# Substitutions in a minibinder for a phosphopantetheine attachment site

The target is a phosphopantetheine attachment site from Eubacteriales.

Target sequence: MEIKQVILKILSSNTEIGEKIHNIKEDESLLDYGMDSLQMMRTVVEIEKALDFKFCDEDLLTANFTSIGSILASVKSVLSDTENN

Starting binder: SNPYERILAPAQKDVPGFPPAKRKEILMDIILPLTQLIKKLHERDQELEKMTSKASKAELKAVRKEQRQVMKVVKELLIMYNEADEELKAMQ

Structure prediction before any mutation:
């Protein structure tokens, strides 16, 4: 399953956005659709579990997770660093 | 250091070595306190977020630092909650 599809499934399951996630553009703010910091952190925990990695504590800023695009970029950045190690 | 991390000590339970019935009892006793702690920390983050609209640059830096400290502990509690919940469901 592609990384983006994993992220979308997790967002659908762990936020009040639900199936609307499939109609949201990658650059749109998820905060405008009702995501809060707890839903964001649930999403983070589930992404780490699904993809078997950990975000650094410094990366745990709401700004890094406000859109599908920023979440995807953050995940790809961590996975790229992990593969090079 | 993170002053919110002391919340984790009473929430952390080491359950290896107990028989399944005792493990189930311990896990059930954990779930409600974990959800209560997560709720209280989330409320603290929301209070801190409200402070950002009136904060000076220096105050904003301090508020964001505290928010990171709170949300790190929320993450750890969510991990504990998920592990407890999964283990309980597996006992069904």
């Amino acid at each position: 399953m592609e990384i983006k599809q994993v992220i979308l499934k997790i967002l659908s399951s762990n936020t009040e956005i639900g199936e609307k996630i499939h109609n949201i553009k990658e650059d749109e703010s998820l905060l405008d659709y009702g995501m809060d910091s707890l839903q964001m952190m649930r999403t983070v925990v589930e992404i780490e579990k699904a993809l078997d990695f950990k975000f650094c504590d410094e990366d745990l800023l709401t700004a890094n997770f406000t859109s599908i695009g920023s979440i995807l970029a953050s995940v790809k950045s961590v996975l790229s660093d992990t593969e090079n190690n | 250091s993170n002053p919110y991390e002391r919340i984790l000590a009473p929430a952390q339970k080491d359950v290896p070595g107990f028989p399944p019935a005792k493990r189930k009892e311990i896990l059930m006793d954990i779930i409600l306190p974990l959800t209560q702690l997560i709720k209280k920390l989330h409320e603290r983050d929301q209070e801190l977020e409200k402070m950002t609209s009136k904060a000076s640059k220096a105050e904003l830096k301090a508020v964001r630092k505290e928010q990171r400290q709170v949300m790190k502990v929320v993450k750890e509690l969510l991990i504990m909650y998920n592990e407890a919940d999964e283990e309980l469901k597996a006992m069904q």

Every structure and outcome here is a computational prediction of the interface, and none comes from an experiment.

## H42M + K72M + L78V

In the starting binder, our first lead, H42 rests against target L38, K72 forms a salt bridge with target D57, and L78 touches target L38, M41, R42 and V45. The mutant ranks lower. M42 shifts to target S37 and M41, M72 cannot pair with a charge, and the shorter V78 no longer reaches target L38. Any of these could contribute.

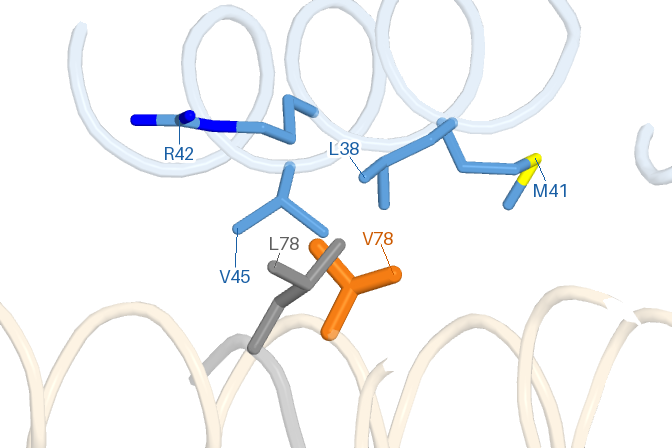
L78V near target L38, M41, R42 and V45, with the old side chain gray, the new one orange and target residues blue. These views use one predicted model apiece and draw its polar contacts as dashes; the description keeps to bonds found in a majority of the models.

## H42Y + K72Y + E86A

Along with H42 and K72, this changes E86, which pairs with target K49. Predicted binding is far worse. No reliable bound arrangement emerges, perhaps because the salt bridges to target D57 and K49 are removed together.

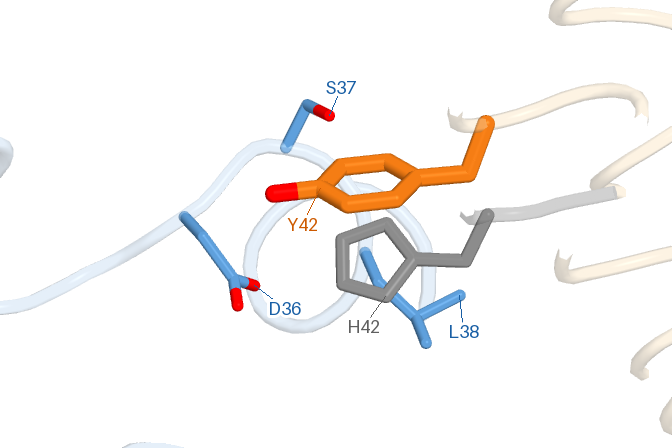
H42Y with target D36, S37 and L38.

## H42N + R68K + E86K

Binder H42 contacts target L38, R68 lies against target L61, and E86 pairs with target K49. This combination ranks much lower. K68 gains a salt bridge to target E58, but N42 only grazes the surface and K86 has no lasting partner. Those losses seem to outweigh the gain.

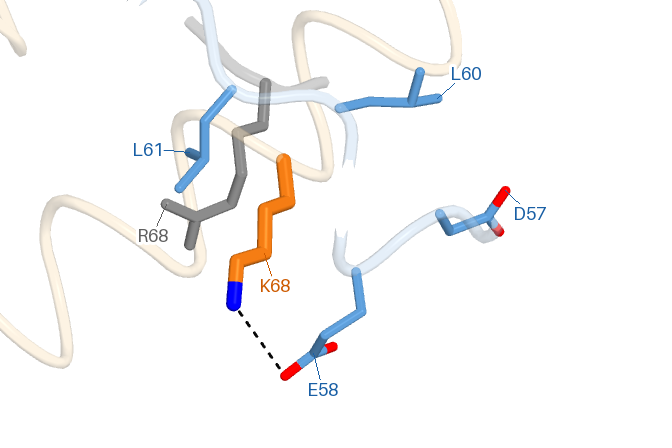
R68K with target D57, E58, L60 and L61.

## D45H + K72N + E86R

Binder D45 hydrogen-bonds to target S37, while K72 and E86 supply salt bridges. Replacing them is predicted to be strongly deleterious. The binder's placement becomes uncertain, plausibly because it loses charges that complement the target.

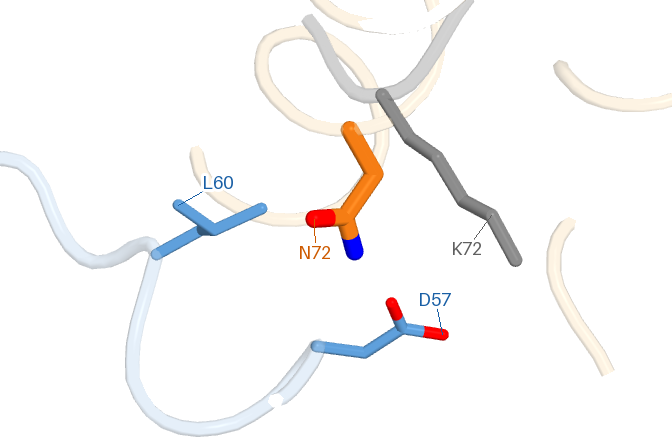
K72N with target D57 and L60.

## I7L + F18Y + I79T

Of these binder residues, only I79 consistently touches the target, at V45. The mutant is predicted to bind worse. L7 and Y18 stay out of the interface, and T79 hardly reaches target V45. A smaller, more polar side chain probably covers that hydrophobic spot poorly.

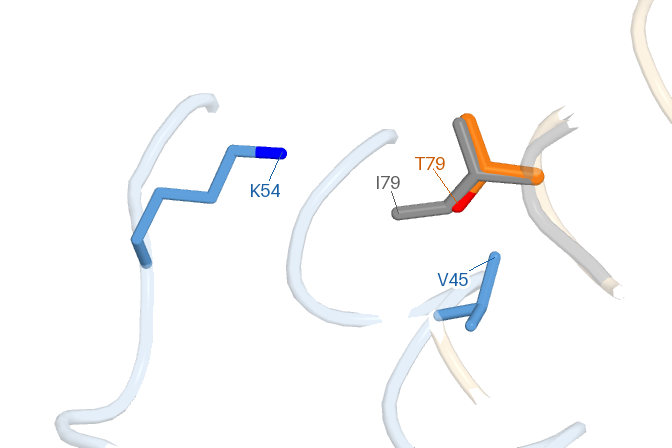
I79T with target V45 and K54.

## K72D + I79N + E86N

The original residues meet target D57, V45 and K49, respectively. The ranking drops sharply, and the model settles on no convincing complex. An aspartate could repel target D57, while the asparagines give up a hydrophobic contact and a charge pair.

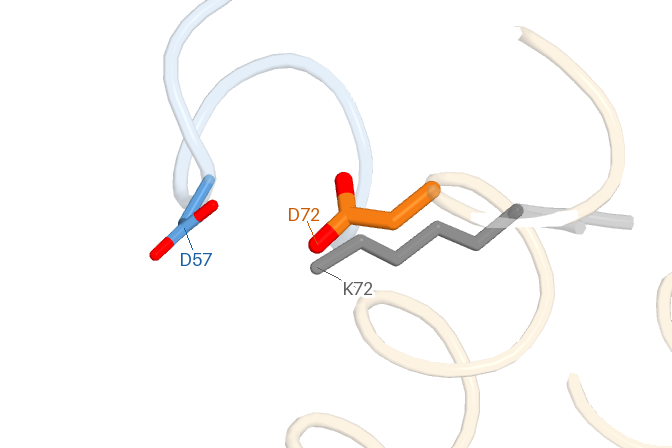
K72D with target D57.

## M71L + N82Y + E86R

Binder M71 sits against target S37 and M41, N82 hydrogen-bonds to target E46, and E86 pairs with target K49. These substitutions are predicted to diminish binding greatly. L71 touches target M41, L60 and L61, and Y82 hydrogen-bonds to target R42, but R86 finds no stable contact. The charge reversal is a suspect, though it is not tested alone.

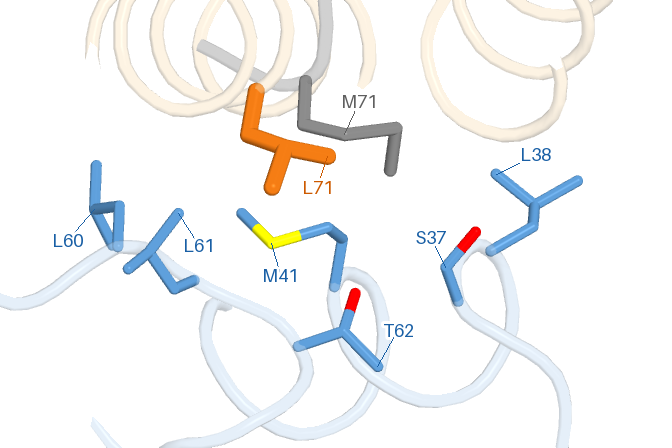
M71L with target S37, L38, M41, L60, L61 and T62.

## H42Y + A58E + I79T

Binder H42 and I79 cover target L38 and V45, while A58 is outside the interface. The mutant ranks far worse. Y42 keeps its contact and adds a hydrogen bond to target D36, but T79 again only brushes target V45. The contacts do not fully explain so large a drop.

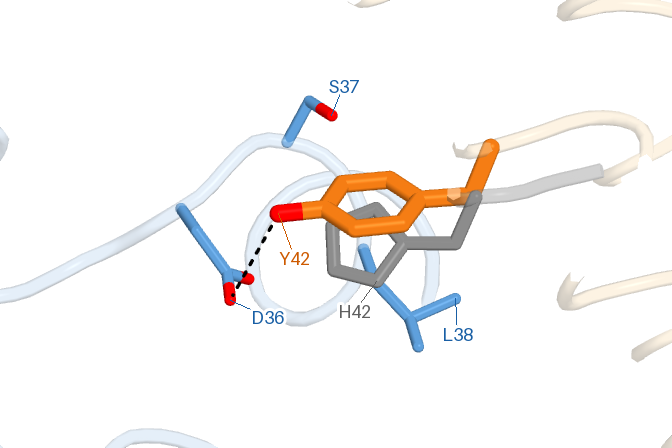
H42Y with target D36, S37 and L38.

## I7L + V74I + N82D

Binder I7 has no regular target partner, V74 touches target M41, and N82 hydrogen-bonds to target E46. This mutant is predicted to bind better and becomes the current lead, with all three substitutions carried forward.

I74 stays on target M41, and L7 remains outside the interface. D82 forms salt bridges with target R42 and K49, despite the nearby negative charge of target E46. An acid suits those basic neighbors and is the likeliest source of the gain, although it is not isolated.

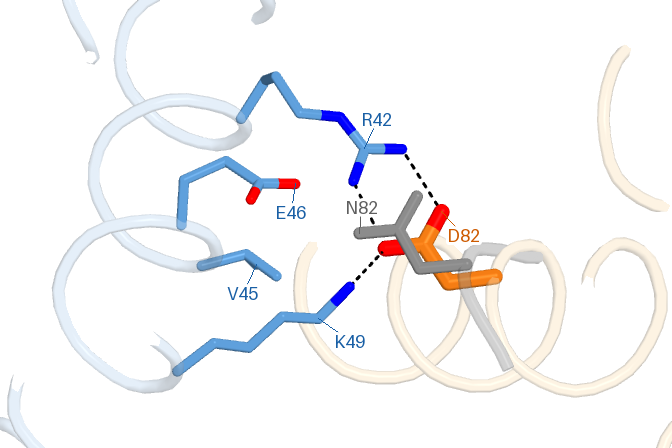
N82D with target R42, V45, E46 and K49.

## H42F + K72L + I74M

In the current lead, H42 touches target D36 and L38 and hydrogen-bonds to target S37. Binder K72 pairs with target D57, and I74 meets target M41. The mutant ranks much lower. F42 and L72 keep their neighbors but lose the hydrogen bond and salt bridge, while M74 moves to target L38. Touching the same surface apparently does not replace those polar interactions.

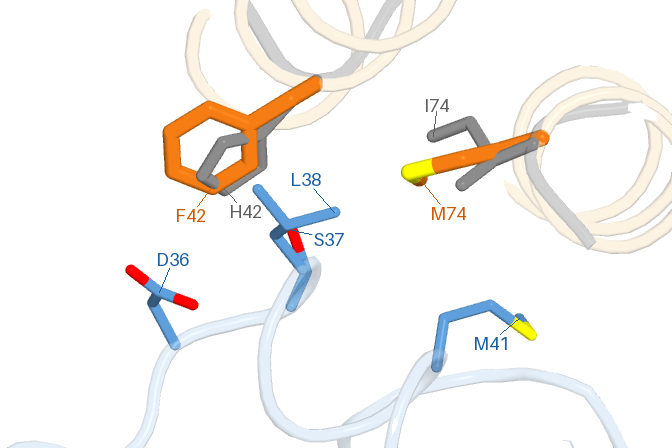
H42F and I74M with target D36, S37, L38 and M41.

## L34G + Q67E + I74V

Binder L34 makes no persistent target contact, Q67 skims target L61, and I74, here returning to valine, touches target M41. Together, these changes are predicted to boost binding greatly. This is now the current lead, retaining L7 and D82.

E67 lies against target L61 and hydrogen-bonds to both the side chain and backbone of target T62. Helix 2 of the binder also changes partners: T35 meets target S37 and L38, I38 moves to target M41, and H42 moves to target T62 and A63. G34 has no contact itself, but removing the leucine may permit this rearrangement. No single substitution can be credited.

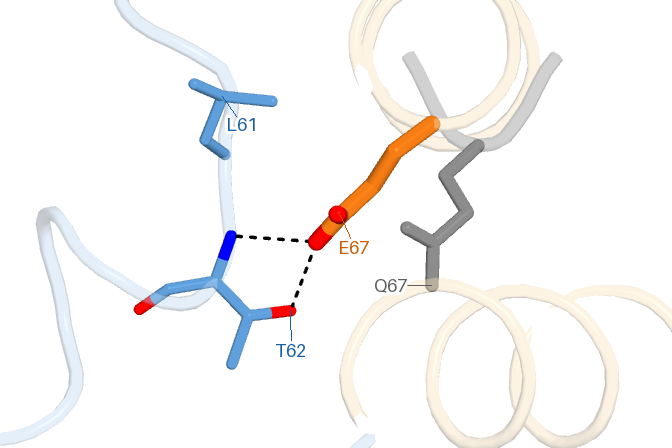
Q67E with target L61 and T62.

## H42F + E67D + Y81H

Binder H42 now sits by target T62 and A63, E67 hydrogen-bonds to target T62, and Y81 grazes target R42. The predicted effect is neutral, so the lead stays. D67 preserves the hydrogen bonds, H81 remains marginal, and F42 extends to target L31 and T66. Phenylalanine may be tolerated here because this histidine, unlike the earlier lead's, has no hydrogen bond to lose.

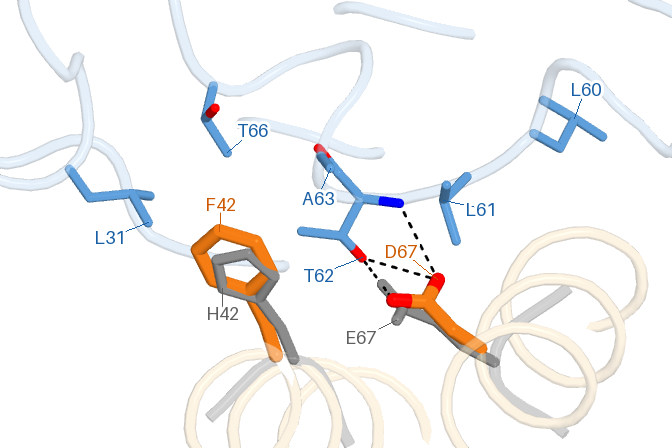
H42F and E67D with target L31, L60, L61, T62, A63 and T66.

## M28T + L32F + K39M

Binder M28 and L32 lightly touch target L38, as K39 does target S37. The ranking is essentially unchanged, and the substitutions are not kept. T28 and F32 lose touch with the target, while M39 settles against target L31 and S37. These peripheral contacts appear to matter little, or to cancel out.

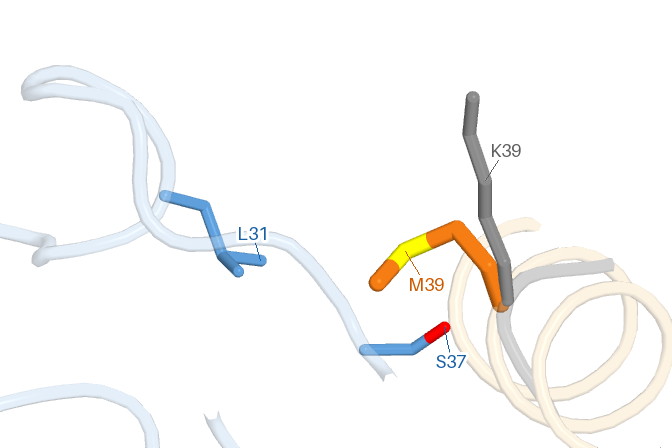
K39M with target L31 and S37.

## T52G + E67Q + L78I

Binder T52 is in a loop outside the interface, E67 bonds to target T62, and L78 contacts target M41, R42 and V45. This mutant ranks about level with the lead, which stays. Q67 keeps the hydrogen bond to the target T62 backbone, and I78 still covers target M41 and V45. A negative charge at 67 therefore seems dispensable, and Q67E alone is unlikely to explain the earlier jump.

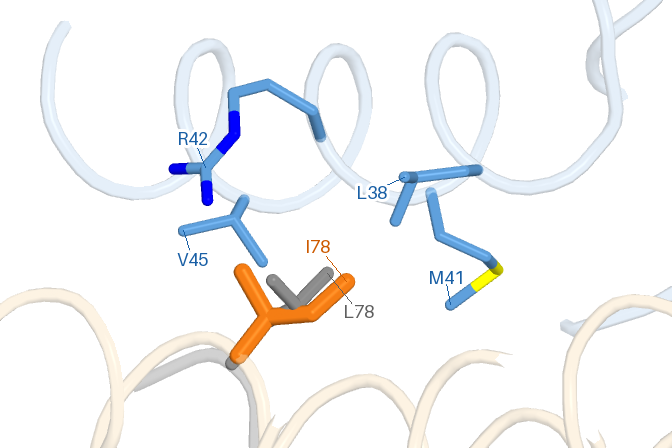
L78I with target L38, M41, R42 and V45.

## M28R + L32G + E67F

Binder M28 and L32 are at the fringe near target L38, while E67 holds target T62. Predicted binding falls steeply. F67 lies against target L60, L61 and T62 but cannot make the hydrogen bonds, a likely cost. R28 and G32 make no lasting contact, though the glycine could also loosen its helix.

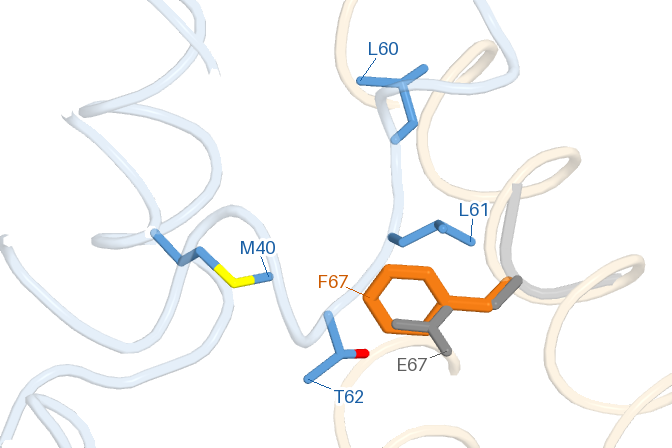
E67F with target M40, L60, L61 and T62.

## E67K + R68H + Y81M

In the lead, E67 bonds to target T62, R68 pairs with target E58, and Y81 skims target R42. The mutant ranks worse. The binder shifts, K67 and M81 disengage, and H68 trades the salt bridge for a hydrogen bond to the target D57 backbone. Losing neighboring polar anchors may be what lets it slide.

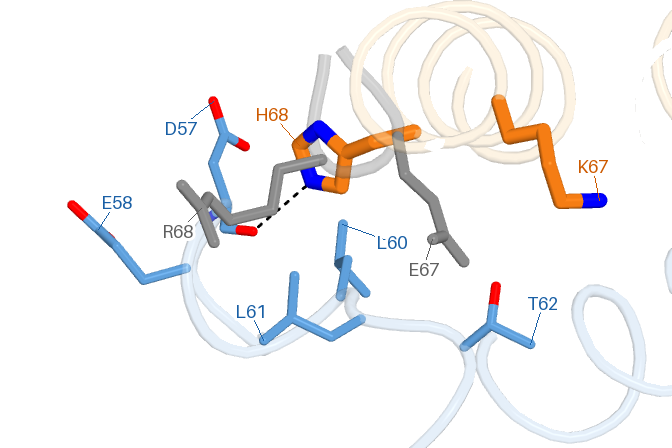
R68H and E67K with target D57, E58, L60, L61 and T62.

## I38F + H42W + R64I

Binder I38 touches target M41, H42 meets target T62 and A63, and R64 rests on target L61. The combination is predicted to be deleterious. F38 and W42 spread over more target surface, but I64 scarcely reaches target L61, and E67 loses its hydrogen bond to the target T62 backbone. The bulky rings may crowd out that interaction.

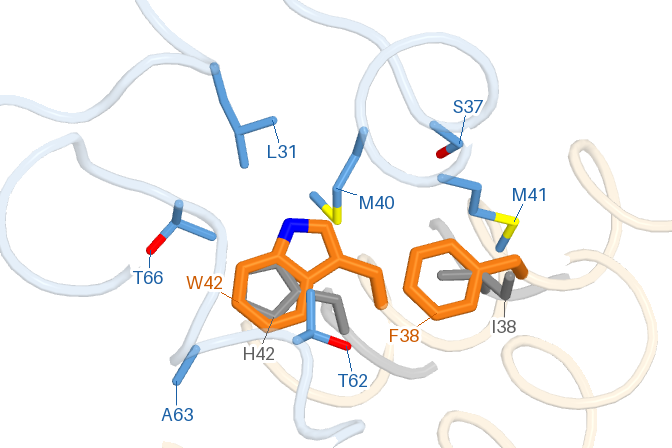
I38F and H42W with target L31, S37, M40, M41, T62, A63 and T66.

## The final design

The best design carries I7L + L34G + Q67E + N82D. It ranks far higher than the start, and its interface is predicted with confidence.

Final binder: SNPYERLLAPAQKDVPGFPPAKRKEILMDIILPGTQLIKKLHERDQELEKMTSKASKAELKAVRKEERQVMKVVKELLIMYDEADEELKAMQ

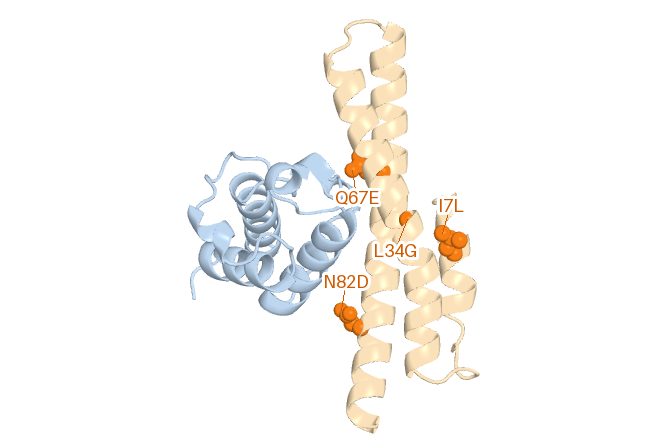
The final complex, with the target pale blue, the binder pale orange and side chains that differ from the start as orange spheres.

## What this target wants

Because the substitutions come in groups, these preferences are inferences. The predictions favor a hydrophobic center: binder I38, M71, V74 and L78 around target M41, with L78 and I79 covering target V45. Isoleucine appears acceptable at 78, whereas every mutant with a polar residue at 79 ranks lower.

Around that center, they favor complementary charges: binder R68, K72 and K75 opposite target E58, D57 and E48, and D82 beside target R42 and K49. Position 67 suits a side chain that can hydrogen-bond to the target T62 backbone, whether glutamate, aspartate or glutamine. Position 42 accommodates histidine or phenylalanine in the final arrangement, and G34 is worth keeping despite its unproven role.

The predictions argue against phenylalanine or lysine at 67, large rings at both 38 and 42, and replacing K72. Every mutant lacking E86 also ranks far lower, although that residue is not among the final design's main contacts. Overall, preserving well-matched polar interactions is favored over simply covering more surface.